# Helical minibinder variants against a bacterial cold shock domain

The starting design is a helical minibinder that lays its second and third helices across the β-sheet of a bacterial cold shock domain-containing protein.

Target sequence: MATGTIKKLVGDRGFGFIQTEDGSDIFFHRSQVEGDAFDTLREGQTVSYEKGTDPRRGKPQAEKVSPA

Starting binder: SKEEEKLFNKQIKELESLIKELRSLKGVDAEAKIDLKIHADMVEFFRETKEIDLFRSQYEKIRDELIDNIKIAKEKENQ

Predicted complex (target, then binder):
């Protein structure tokens, strides 16, 4: 479980980017936002998330994104 | 800067070329098609908005996945 700040939301395309505590950016898709809550998210908002890596592909992205 | 903008434009065109190549291949599985659509949407977003700093943080991940998926799709065409 990690905490970050929404840096950019691209609502018309259904994705966004979280700035992590170390200052890097992690991508998330709306399908990874819990409770159908993507449309409630705002830039600058603090969120909780998990770093997900698909073992087959090894690509990091944010999963289980929710308001903190 | 002009130097950052030139690199950005070059990298955007590189990613667009990889996306076009992947779309032309028959061996792209369903998961890779979903990723392809997401990456195409991301590249269009970056091209339209010129979010250069954010793009730089994402470029290598997008490029590497597109290259990997092209490789996988080409291998499947030979089966």

In the middle, the binder's I38, M42, F45, F46, L54 and Q58 cover an aromatic patch formed by the target's F15, F17 and F27. Around it, binder carboxylates pair with the target's K8, R13, R56 and R57. All structures and binding changes here are computed, with nothing measured at the bench.

## F46L + Q58R

Introducing F46L + Q58R sharply lowers the predicted affinity. Both original side chains rest on the target's F17, and Q58 also hydrogen-bonds to the backbone of target D25. The variant cannot be placed reliably, so its new contacts are unknown.

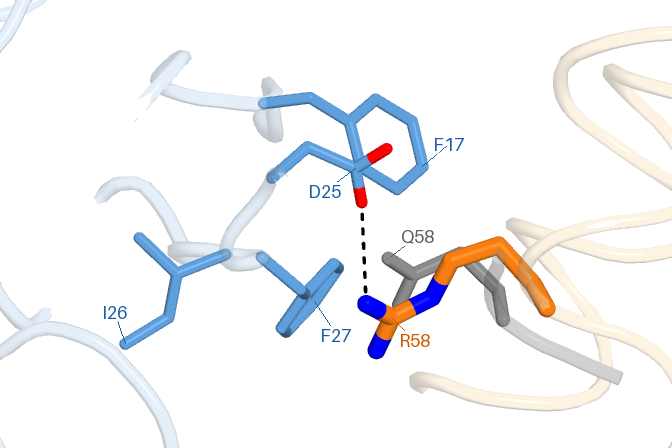
Q58R beside target F17, D25, I26 and F27, with the old side chain gray, the new one orange and the target's residues blue. Throughout, dashed lines are the polar contacts of just the one model drawn; the text counts only contacts that most of the models share.

## M42I + L54F

Set against the starting design, M42I + L54F is a much weaker binder in the model. Isoleucine keeps the target's F15 and F27 but loses F17, while phenylalanine trades target D25 for K7. Farther off, the binder's E31 loses its salt bridge to target R57, suggesting that reshaping the center disturbs the rim.

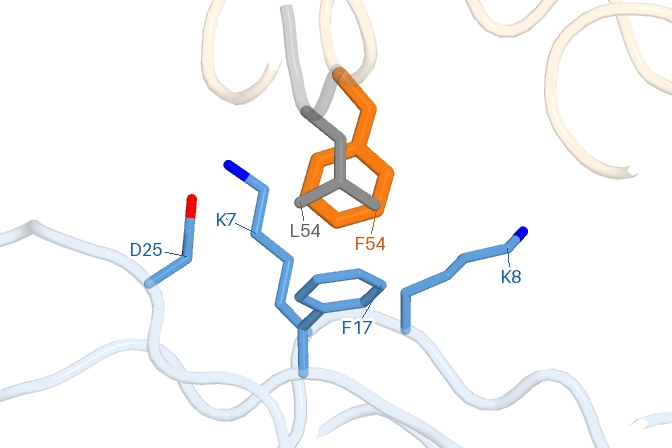
L54F with target K7, K8, F17 and D25.

## E31Y + F45M

E31Y + F45M seems unfavorable to predicted binding. Tyrosine leans on the target's R56 but gives up the glutamate's salt bridges to R56 and R57. Methionine keeps target K8 and V10 but leaves F15. Either loss could be responsible.

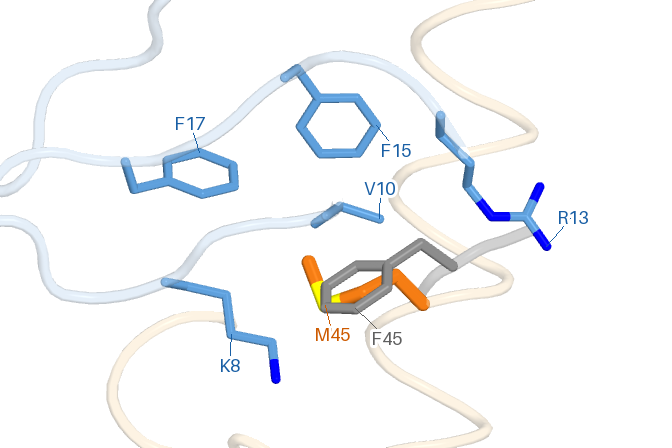
F45M with target K8, V10, R13, F15 and F17.

## F45Y + K61N

Introducing F45Y + K61N raises the predicted affinity, and both replacements are carried forward. Tyrosine stays on the target's V10 and F15, though it leaves K8. In helix 3, K61 only grazed target D25 and P60, whereas asparagine settles against K59. Removing a positive charge near that lysine may help, but neither replacement is tested alone.

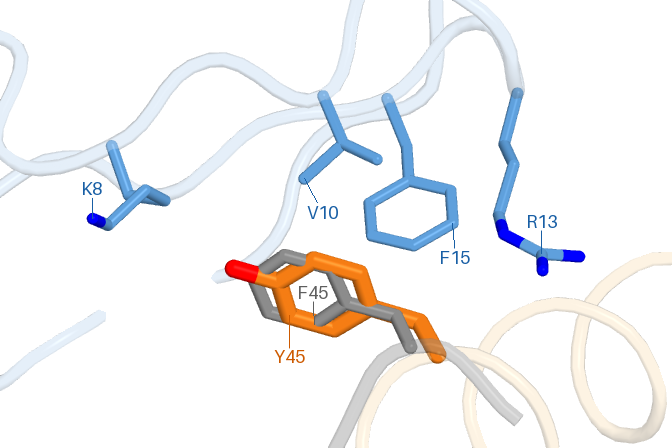
F45Y with target K8, V10, R13 and F15.

## D29A + E31V

Compared with the best design so far, D29A + E31V is predicted to bind more weakly. Binder loop position 29 has no lasting target contact as either residue. Valine at 31 loses the salt bridge to target R57 and offers nothing in return, the likelier cause.

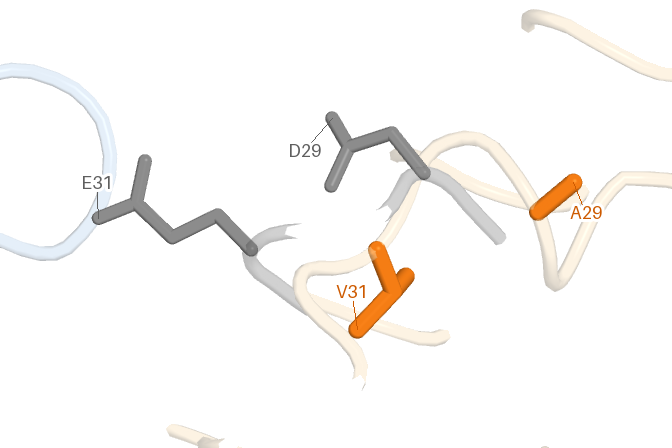
E31V and D29A, with the old binder laid onto the new pose and no target residue near enough to draw.

## D35N + L54A

D35N + L54A appears highly unfavorable to modelled binding. The neutral amide forfeits a salt bridge to the target's R57. Alanine reaches none of leucine's partners, target K8, F17 and D25, and the binder's M42 also comes off F17. Rim and center probably both suffer.

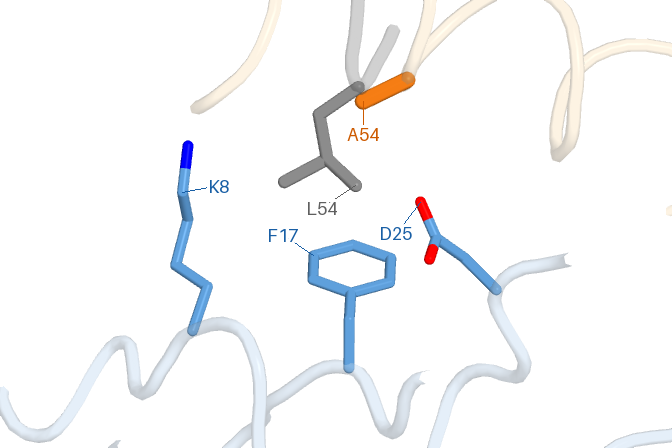
L54A with target K8, F17 and D25.

## D41N + E48A

Introducing D41N + E48A leaves the predicted affinity about the same, and neither is kept. Alanine removes a salt bridge to the target's R13, while asparagine hydrogen-bonds to that arginine, backbone included, where aspartate only brushed it. The changes may cancel, or both may matter little.

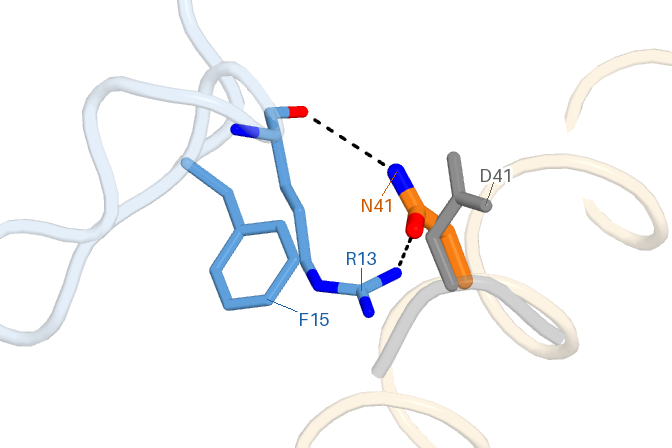
D41N with target R13 and F15.

## D41Y + E65Q

The D41Y + E65Q variant is computed to bind far more weakly than the best design so far. Y41 gains packing and a backbone hydrogen bond with the target's R13, and Q65 lies against target R57 as the glutamate did. These contacts do not explain the drop.

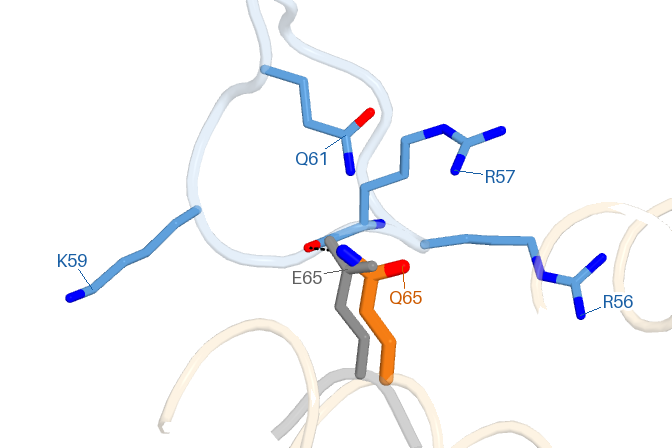
E65Q with target R56, R57, K59 and Q61.

## L54A + Q58R

L54A + Q58R looks very damaging to predicted binding. As with the earlier variant containing Q58R, no trustworthy pose emerges. Both original residues touch the target's F17 and D25, and a long cation may fit poorly there, though L54A could also contribute.

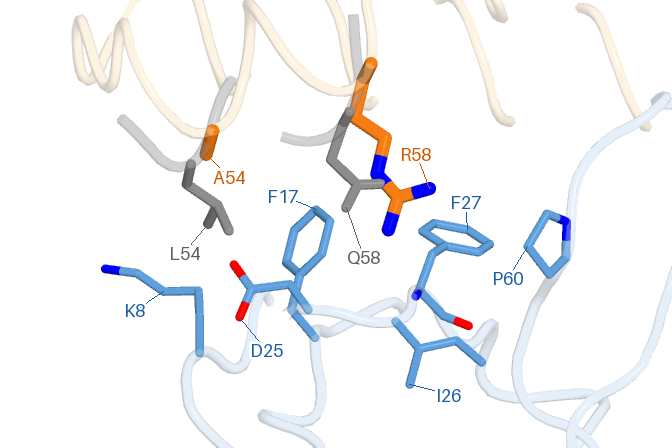
Q58R and L54A with target K8, F17, D25, I26, F27 and P60.

## E51N + D64N

Introducing E51N + D64N makes little difference to the computed affinity, and the best design so far stands. The binder's loop loses its salt bridge from E51 to target K8, while position 64 has no stable contact before or after. That peripheral ion pair seems dispensable.

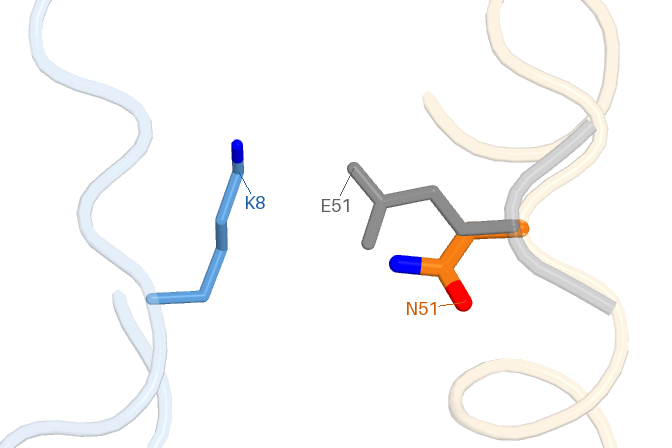
E51N with target K8.

## M42I + F46M

Relative to the best design so far, M42I + F46M is a weaker binder by prediction. M46 still touches the target's F17, but I42 again fails to reach it. The longer, unbranched methionine probably spans the aromatic patch better, although losing the ring at 46 may also cost something.

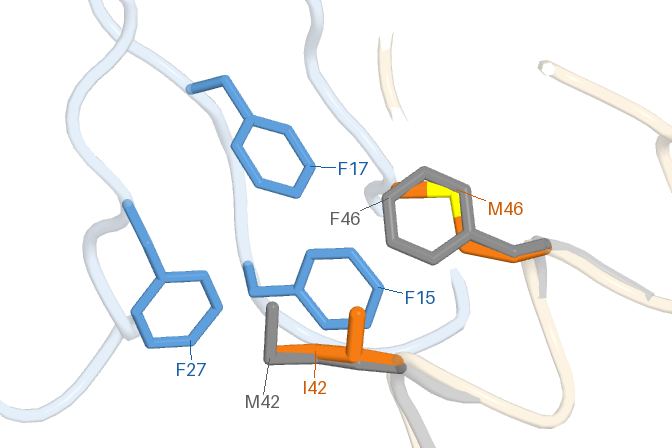
M42I and F46M with target F15, F17 and F27.

## L54Q + E65Q

L54Q + E65Q appears to hurt predicted binding badly. Q54 keeps the target's F17 and hydrogen-bonds to D25, but loses K8. Q65 remains on target R57. A polar amide may be a poor cover for F17, but E65Q has also accompanied a large loss before.

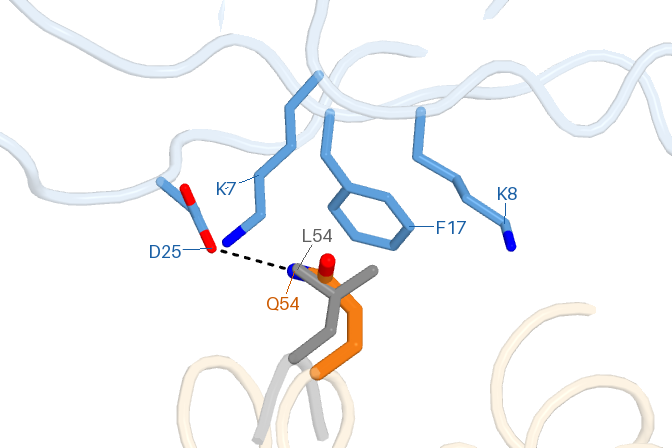
L54Q with target K7, K8, F17 and D25.

## Y45H + Q58Y

Introducing Y45H + Q58Y greatly reduces the modelled affinity. The smaller histidine keeps the target's V10 and F15. Y58 stays on F17, adds F27 and K59, and moves its hydrogen bond from the backbone of target D25 to that of F27. The binder's L54 also leaves target K8. Broader contact at 58 may not compensate for the original hydrogen bond.

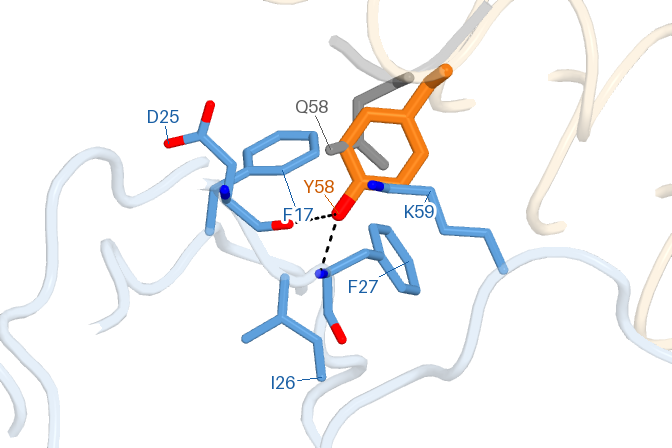
Q58Y with target F17, D25, I26, F27 and K59.

## E44R + I72A

Against the best design so far, E44R + I72A is expected to bind less well. The salt bridge from 44 to the target's R13 gives way to neighboring positive charges. I72 only skimmed target R56 and alanine misses it, so repulsion is the more obvious explanation.

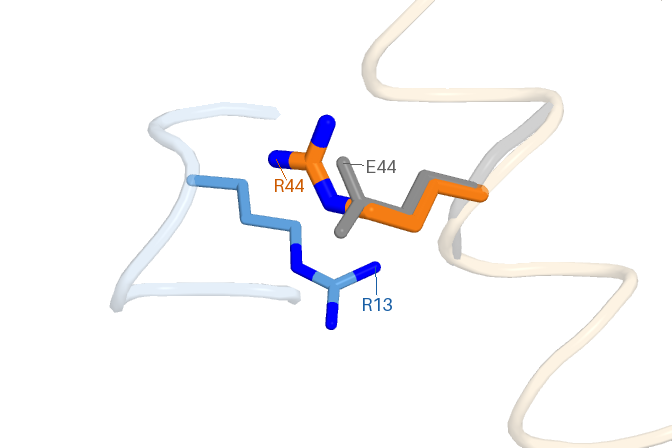
E44R with target R13.

## E31M + L54Q

E31M + L54Q seems strongly unfavorable in the prediction. Methionine loses the salt bridge to the target's R57 and hardly meets it. Q54 again exchanges leucine's packing on target K8 and D25 for a hydrogen bond to D25, which apparently does not make up the losses.

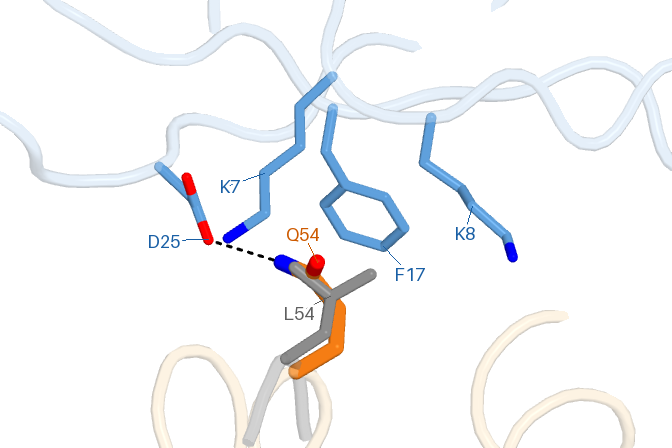
L54Q with target K7, K8, F17 and D25.

## E44S + N61Y

Introducing E44S + N61Y decreases the predicted affinity. Serine holds the target's R13 by a hydrogen bond in place of a salt bridge and packing. Y61 keeps target K59 and adds packing and a hydrogen bond with Q61. As with E44R, losing the carboxylate is a plausible cause.

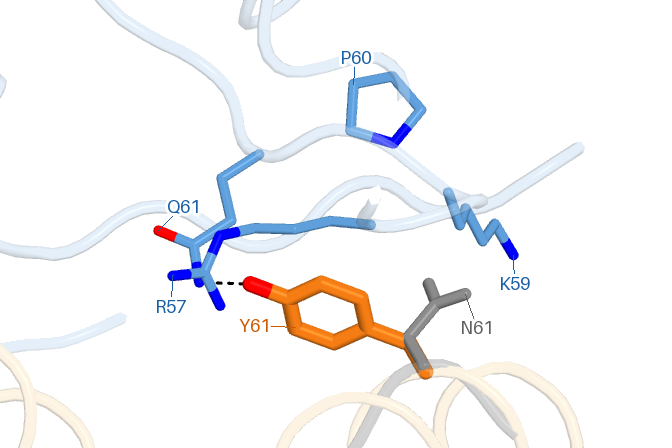
N61Y with target R57, K59, P60 and Q61.

## L54I + Q58T

The L54I + Q58T variant is modelled as far weaker than the best design so far. Both β-branched side chains still touch the target's F17, but I54 loses its packing on D25 and T58 the hydrogen bond to its backbone. Even modest changes seem enough to release this edge of the sheet.

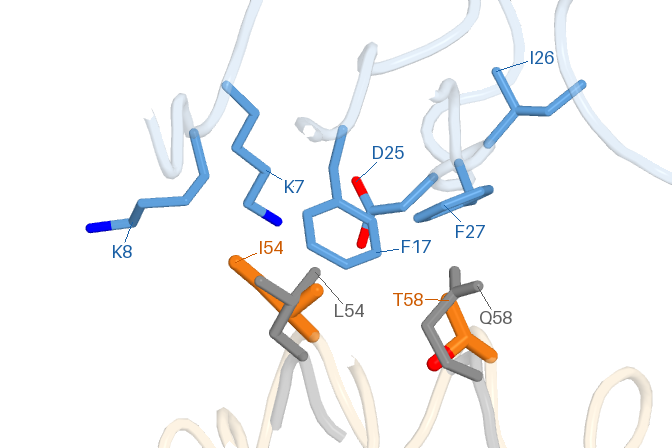
L54I and Q58T with target K7, K8, F17, D25, I26 and F27.

## Y45W + E65F

Y45W + E65F appears favorable to predicted binding, and both replacements are kept. The indole retains the target's V10 and F15 and extends to K8, R13 and F17, while the binder's L54 leaves K8. F65 spreads from target R57 onto R56 and G58. The binder's H39 gains a hydrogen bond to target Q61, N69 gains one to the backbone of R56, and I72 packs against R56. Aromatic faces suit both phenylalanine rings and arginine side chains, so either replacement could drive the gain.

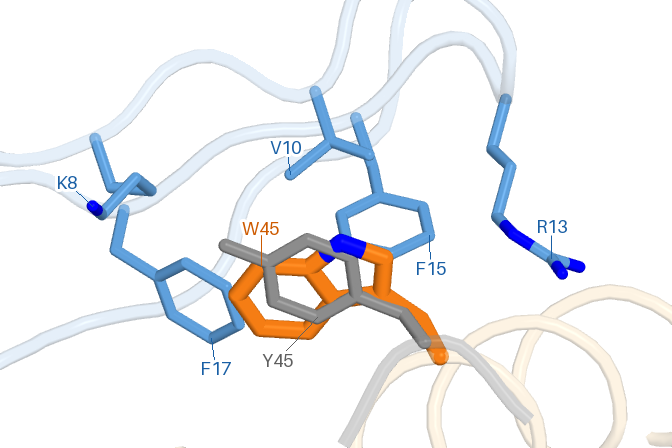
Y45W with target K8, V10, R13, F15 and F17.

## The resulting design and what the target favors

The best design overall carries F45W + K61N + E65F relative to the start. It is predicted to bind much more strongly, with a confidently modelled interface.

Final binder: SKEEEKLFNKQIKELESLIKELRSLKGVDAEAKIDLKIHADMVEWFRETKEIDLFRSQYENIRDFLIDNIKIAKEKENQ

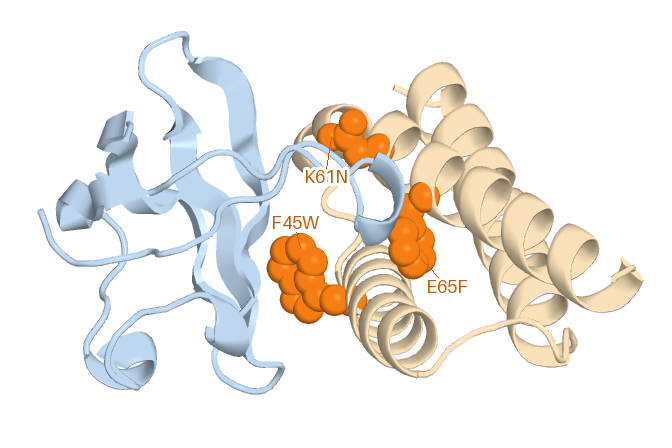
The final complex, with the target pale blue, the binder pale orange and side chains that differ from the start as orange spheres.

Because replacements came in pairs, preferences at single positions remain inferences. The predictions favor close hydrophobic cover of the target's F15, F17 and F27, supplied by the binder's I38, M42 and F46 and a large aromatic at 45. They also favor leucine at 54 and glutamine at 58, bridging target F17 and D25. Every variant altering either has a large predicted loss.

At the rim, the predictions favor carboxylates at binder positions 31 and 35 facing target R57, and at 44 facing R13, while those at 48 and 51 look more negotiable. N61 beside target K59 and F65 against R56 and R57 complete the preferred interface. The changes to avoid are β-branching at 42, smaller side chains at 45, replacing L54 or Q58, and putting a positive charge opposite the target's R13.